Engineer: The target is alkylmercury lyase: MEITIQSFDGCPNRDLLEQRLAQALNSCGGDVTIAHHSVETPEDAARVGFRGSPTVLIDGVDPFAEGHAFVGLACRVYRTADGPSGSPSVAQLRAAIKDATTGQGEGSAL

The starting nanobody, numbered sequentially along its chain, is: QVQLQESGGGLVQAGGSLRLSCAASGRTFSTLDMGWFRQAPGKEREFVAAISSSGGSTYDADSVKGRFAISRDNAKNTVYLQMNSLKPEDTAVYYCAASERPLITFSSTLYDYWGQGTQVTVSS

Predicted complex (target, then binder):
Amino acid sequence: MEITIQSFDGCPNRDLLEQRLAQALNSCGGDVTIAHHSVETPEDAARVGFRGSPTVLIDGVDPFAEGHAFVGLACRVYRTADGPSGSPSVAQLRAAIKDATTGQGEGSAL
Amino acid sequence: QVQLQESGGGLVQAGGSLRLSCAASGRTFSTLDMGWFRQAPGKEREFVAAISSSGGSTYDADSVKGRFAISRDNAKNTVYLQMNSLKPEDTAVYYCAASERPLITFSSTLYDYWGQGTQVTVSS
Repeated sequence: MEITIQSFDGCPNRDLLEQRLAQALNSCGGDVTIAHHSVETPEDAARVGFRGSPTVLIDGVDPFAEGHAFVGLACRVYRTADGPSGSPSVAQLRAAIKDATTGQGEGSAL
Repeated sequence: QVQLQESGGGLVQAGGSLRLSCAASGRTFSTLDMGWFRQAPGKEREFVAAISSSGGSTYDADSVKGRFAISRDNAKNTVYLQMNSLKPEDTAVYYCAASERPLITFSSTLYDYWGQGTQVTVSS
């Protein structure tokens, strides 16, 4: 499993995503490779389809993508059980990781 | 097509620093995404770092984040890997690679061109 954390420098929520992802992976026994993708220009954001900072990709797929994809150098907001957040919740991350390991590729329930 | 030549490898003590260079010839360097991989004896080749053609996007493996920095100089057709705070675990052959496609994963299969490798040895 390959996980990419996409962000821009100075994003306050990158550390939050990293903390929550570490918690979500503690219950995972599989091999996980993590890389950090720093997106610093609008041109590169467009080129890779960056949906705002932070974004998590699991095997190249954004499990939290919605219908019309926003692309740009902006902070991203996630809808969680505890309200709006700068990162998916631990529960949302665990569900997305589980879905990726089953190979179905369906998004998690909102 | 594109030829890549690594240089700057060698023996260094733990905690030391080393800078690798990769010179590209052939096709226009400024249109290529560039990366570094490494392979230790008895291990699979692993991703280290990558940089977009413009330099506006970088990738770092979690194991080297904060210690290694990739950069490029399009005027000199060269990509660099600055390696700081080196550990014995960083001992490997380091490979430069290039892709004509945008990098959206760190799979080695996305890279079209490869260098011959340069040895980095970190002694304790």

Analyst: Every structure and effect here comes from a computed prediction of the interface, not from measurement.

Engineer: Does the binder's CDR3 substitution p.Asp112Ser make it bind more tightly or more loosely than the starting design?

Analyst: Neither; it is predicted to bind about as well. Neither aspartate nor serine keeps steady contact with the target, so this charge seems dispensable. The starting design remains the incumbent.

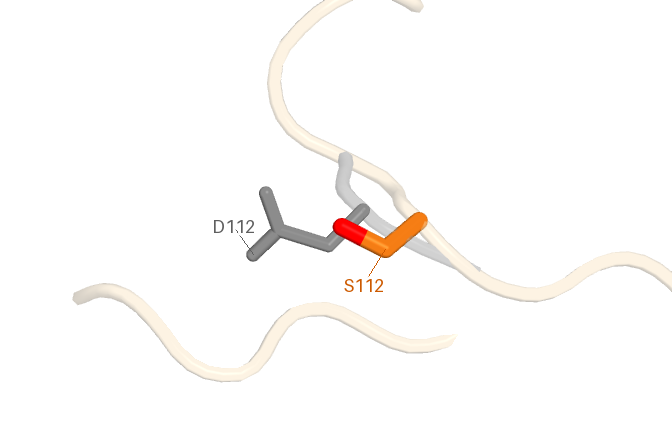
The p.Asp112Ser site, with the old side chain gray and the new orange; target residues, blue in other close-ups, are too distant to appear. Each close-up shows one of several predicted models, with close polar atoms joined by dashes; a bond that most other predictions lack is treated as absent in the text.

Engineer: Does p.Asp33Ser, in CDR1, improve binding?

Analyst: No, it is a large predicted regression. Binder Asp33 forms a salt bridge with Arg47 on a target helix. With neutral serine, no reliable binding pose emerges, suggesting that the charge pair anchors the complex.

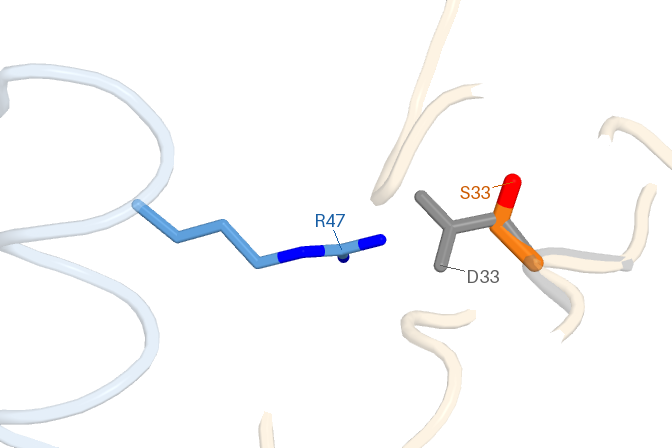
The p.Asp33Ser candidate laid onto the earlier pose, with target Arg47.

Engineer: I'm deciding whether to order p.Phe106Leu, in CDR3. Does it bind better or worse?

Analyst: About the same, by prediction, so phenylalanine stays. It lies against target strand residues Glu2, Thr4, Thr33 and Ala35. Leucine keeps the Glu2 and Ala35 contacts, apparently enough packing for this surface.

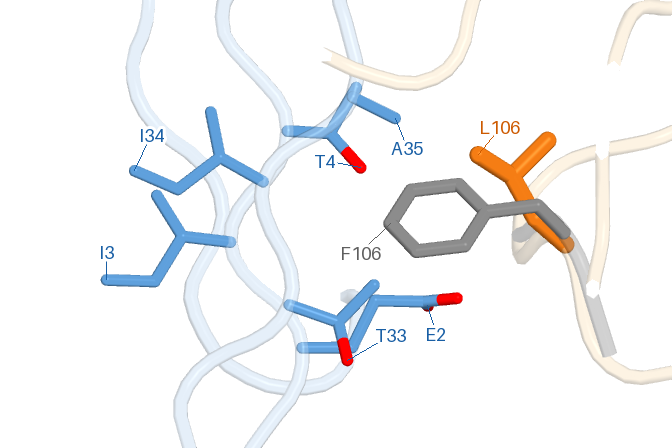
The p.Phe106Leu site with target Glu2, Thr4, Thr33 and Ala35.

Engineer: Next door, does p.Ser107Lys tighten or loosen binding?

Analyst: Neither, as modelled. Binder Ser107 grazes target Glu2, and lysine rests against it. Despite their opposite charges, no salt bridge appears, and the incumbent stands.

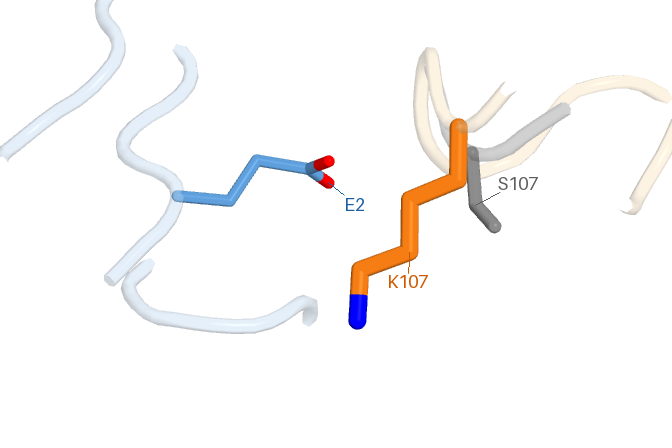
The p.Ser107Lys site with target Glu2.

Engineer: Is p.Phe106Thr an improvement?

Analyst: No, predicted binding falls steeply. With threonine replacing the ring that covers the target's strands, the binder cannot be placed with confidence. Since leucine is tolerated, the position probably needs hydrophobic bulk that small, polar threonine lacks.

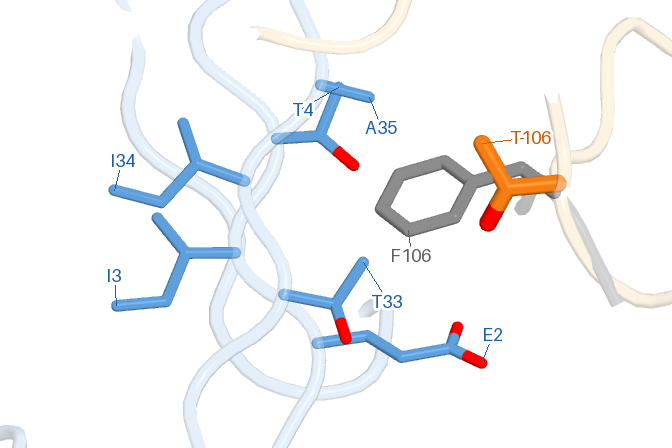
The p.Phe106Thr candidate laid onto the earlier pose, with target Glu2, Thr4, Thr33 and Ala35.

Engineer: If I order p.Tyr59Ile, in CDR2, should I expect better or worse binding?

Analyst: Better; predicted binding improves, and this candidate becomes the incumbent. Binder Tyr59 both hydrogen-bonds to and presses against target His37. Isoleucine keeps only the packing, so the hydrogen bond looks expendable. Its beta-branched shape may suit this stretch, which pairs with a target strand, but the contacts alone don't explain the gain.

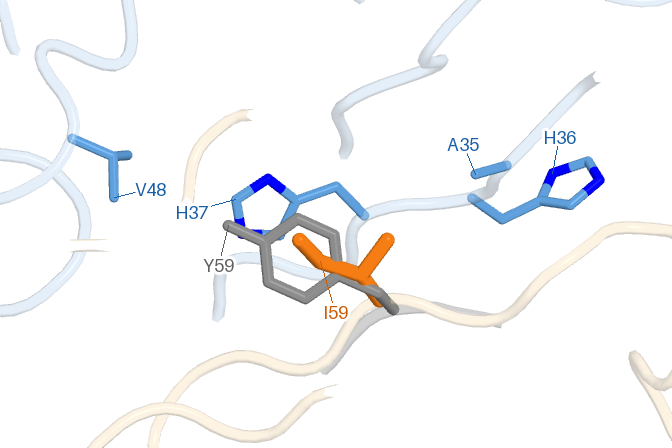
The p.Tyr59Ile site with target Ala35, His36, His37 and Val48.

Engineer: With Ile59 in place, does p.Tyr111Phe bind more tightly or more loosely?

Analyst: It is expected to bind about as well, and is not kept. Neither ring has a lasting target contact at this CDR3 position, so the hydroxyl seems to contribute little.

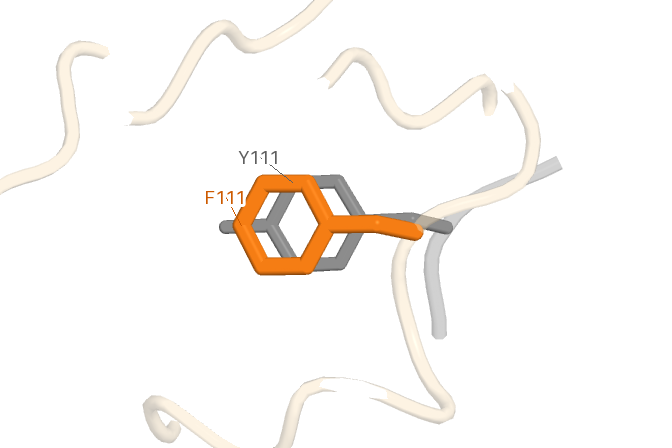
The p.Tyr111Phe site, with no target residue near enough to draw.

Engineer: Does p.Thr58Pro, in CDR2, represent an improvement?

Analyst: No, a large computed regression. Binder Thr58 makes a backbone-to-backbone hydrogen bond with target Ser38. Proline has no amide hydrogen and restricts the backbone, which could break that strand pairing and explain why no dependable pose results.

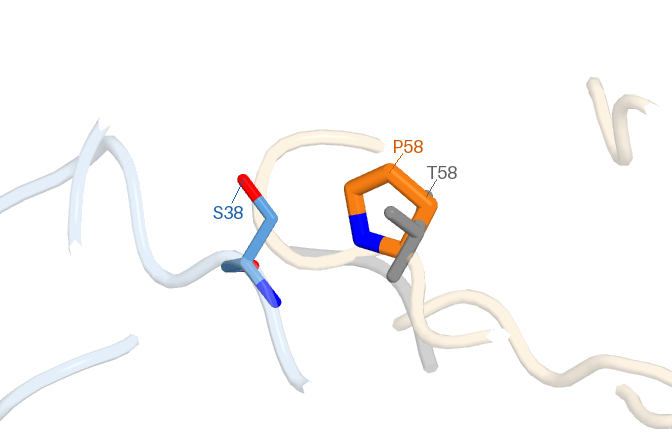
The p.Thr58Pro candidate laid onto the earlier pose, with target Ser38.

Engineer: I'm considering p.Pro102Trp, in CDR3. Better or worse?

Analyst: Far worse in the prediction. Binder Pro102 sits against target Arg47, whereas the tryptophan candidate has no convincing placement. The large ring may crowd that spot, or the loop may need proline's rigidity.

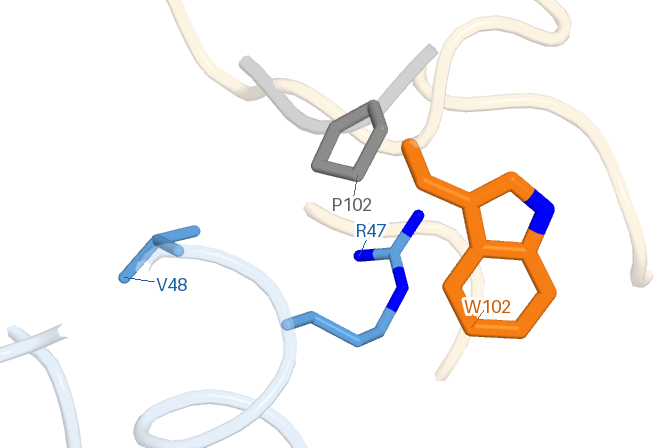
The p.Pro102Trp candidate laid onto the earlier pose, with target Arg47 and Val48.

Engineer: Does p.Ser99Ala, also in CDR3, bind more tightly or more loosely?

Analyst: More loosely, as modelled. Neither residue steadily touches the target, yet binder Ile104 loses its contact with target Val48. The serine hydroxyl may help hold the loop in shape.

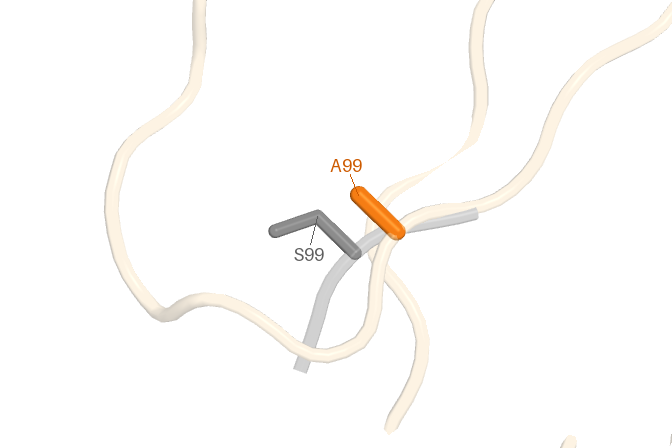
The p.Ser99Ala site, with no target residue near enough to draw.

Engineer: Is p.Ile104Tyr, in the same loop, an improvement?

Analyst: Yes, a predicted improvement, and it joins Ile59 in the incumbent. Tyrosine keeps isoleucine's contact with target Val48 and extends to Gly60 in a target loop. Elsewhere, binder framework residue Phe47 now meets target Ala35, binder Thr105 hydrogen-bonds to target Thr4, and binder Phe106 reaches target Ile3. The longer aromatic side chain may seat the whole region better.

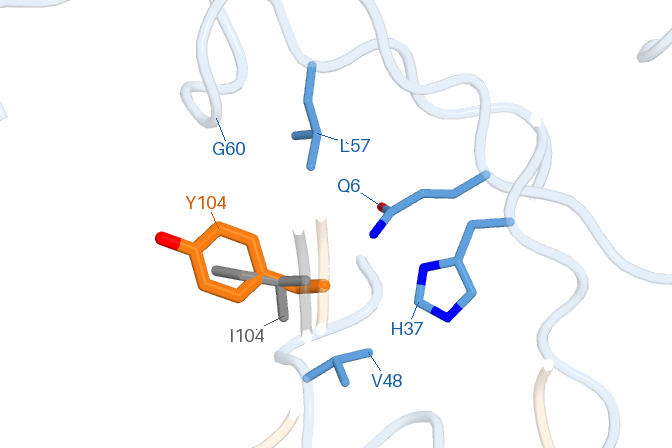
The p.Ile104Tyr site with target Gln6, His37, Val48, Leu57 and Gly60.

Engineer: Suppose I order p.Thr58Pro on this new incumbent. Better or worse?

Analyst: Worse; expected binding drops sharply, again without a trustworthy pose. The added CDR3 contacts apparently cannot make up for disturbing the backbone bond to target Ser38.

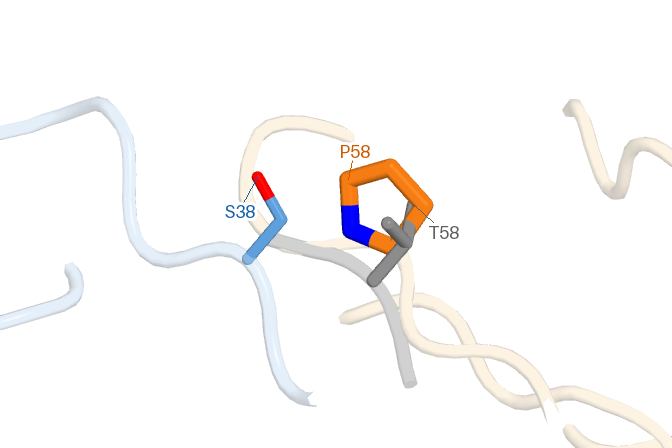
The p.Thr58Pro candidate laid onto the incumbent's pose, with target Ser38.

Engineer: Does p.Leu103Glu, in CDR3, tighten or loosen binding?

Analyst: It loosens predicted binding greatly. Leucine brushes target His37 and Val48, while glutamate only skims target Arg47, forming no salt bridge. Binder Pro102 trades its packing against that arginine for a backbone hydrogen bond, and binder Phe47 and Tyr104 lose target Ala35 and Val48, respectively. A charge here seems to unsettle the surrounding packing.

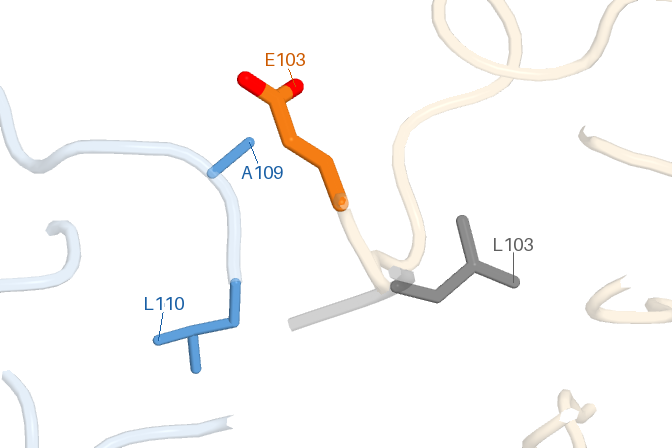
The p.Leu103Glu site, with the old binder laid onto the new pose and target Ala109 and Leu110 drawn.

Engineer: Does p.Pro102Gln improve on the incumbent?

Analyst: No, it is a severe modelled regression. Proline's fit against target Arg47 gives way to an uncertain pose. Since glutamine and tryptophan both fare badly, proline's compact shape or backbone constraint probably matters.

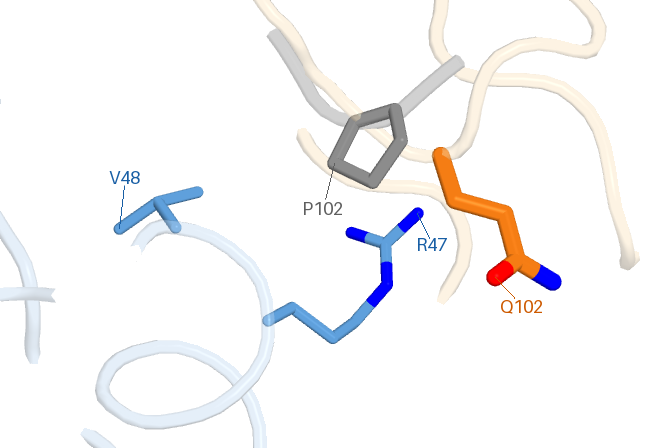
The p.Pro102Gln candidate laid onto the earlier pose, with target Arg47 and Val48.

Engineer: I'm weighing an order for p.Ser52Phe, in CDR2. Better or worse?

Analyst: Much worse, by prediction, with no reliable pose. Binder Ser52 hydrogen-bonds to Asp44 on the target helix. Phenylalanine cannot make that bond and is probably too large for the space.

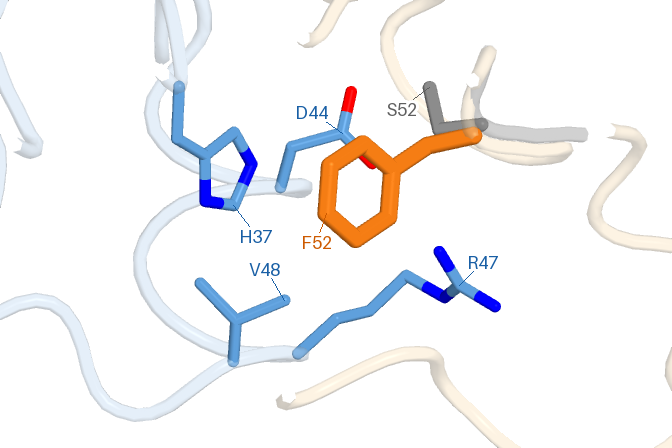
The p.Ser52Phe candidate laid onto the earlier pose, with target His37, Asp44, Arg47 and Val48.

Engineer: Does p.Ser57Asp, also in CDR2, bind more tightly or more loosely?

Analyst: Far more loosely, as computed. Binder Ser57 nestles against target Asp44 and hydrogen-bonds to it through the backbone. Aspartate would bring two negative charges together, which may be why no clear pose emerges.

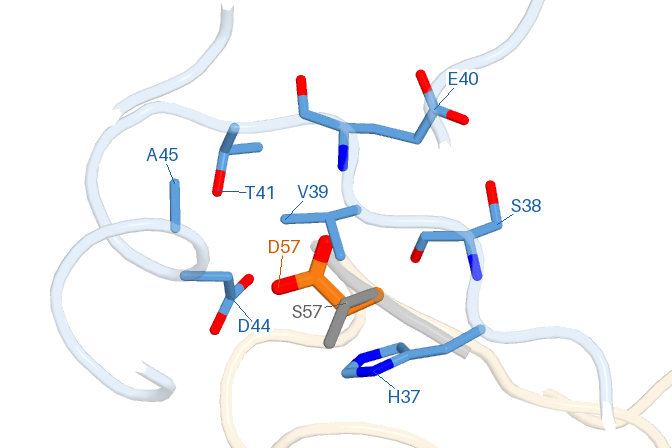
The p.Ser57Asp candidate laid onto the earlier pose, with target Ser38, Val39, Glu40 and Asp44.

Engineer: Is p.Ser57Thr an improvement?

Analyst: No, a large predicted regression. Threonine touches target Ser38, Val39 and Asp44 but loses the backbone hydrogen bond to Asp44, and binder Phe106 loses target Thr4. Even an extra methyl group seems too much, so size may also count against aspartate.

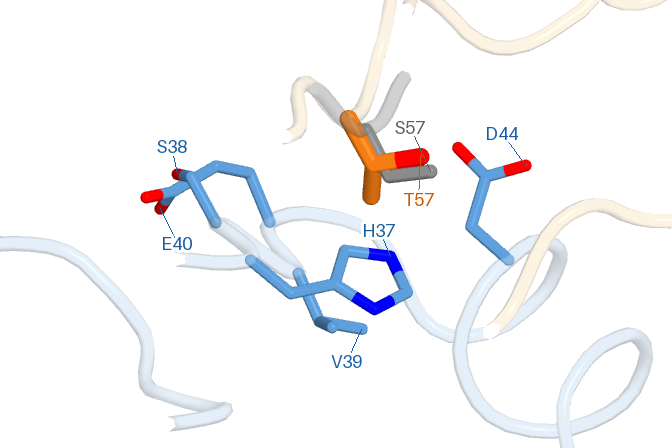
The p.Ser57Thr site with target Ser38, Val39 and Asp44.

Engineer: If I order the neighbouring p.Gly56His, is binding better or worse?

Analyst: Better; modelled binding improves, and the substitution is kept. Glycine's backbone hydrogen bonds to target Glu40 and Asp44 give way to histidine resting on target loop residue Thr41. Binder Ser57 loses its own backbone bond to Asp44, but its side chain now bonds to Asp44 and the Glu40 backbone. The new packing and rearranged bonds plausibly outweigh the losses.

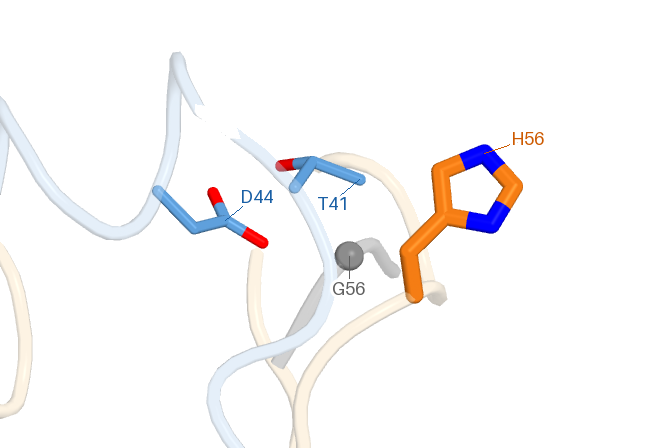
The p.Gly56His site with target Thr41 and Asp44.

Engineer: Which design is best overall?

Analyst: The one carrying p.Gly56His, p.Tyr59Ile and p.Ile104Tyr, which has a confidently modelled interface and is predicted to bind far better than the start: QVQLQESGGGLVQAGGSLRLSCAASGRTFSTLDMGWFRQAPGKEREFVAAISSSGHSTIDADSVKGRFAISRDNAKNTVYLQMNSLKPEDTAVYYCAASERPLYTFSSTLYDYWGQGTQVTVSS

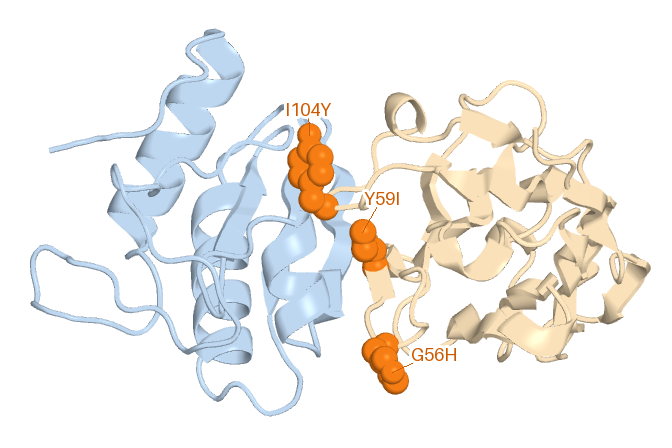
The final complex, with the target pale blue, the binder pale orange and the substituted side chains as orange spheres.

Engineer: What does this target want from a binder?

Analyst: The predictions favor backbone pairing of binder Thr58, Asp60 and Asp62 with target Ser38, His36 and Ile34. They keep salt bridges from binder Asp33 to target Arg47 and from binder Lys65 to target Glu18, though the latter is untested by substitution. Around target Asp44, they favor small hydroxyl side chains, supplied by binder Ser52, Ser54 and Ser57.

For packing, they favor histidine at binder position 56, isoleucine at 59, proline at 102, tyrosine at 104 and a sizeable hydrophobe at 106, with Ser99 perhaps supporting CDR3. They disfavor losing the binder's acid at 33, proline at 58, added bulk at 52 or 57, negative charge at 57 or 103, and a small polar residue at 106.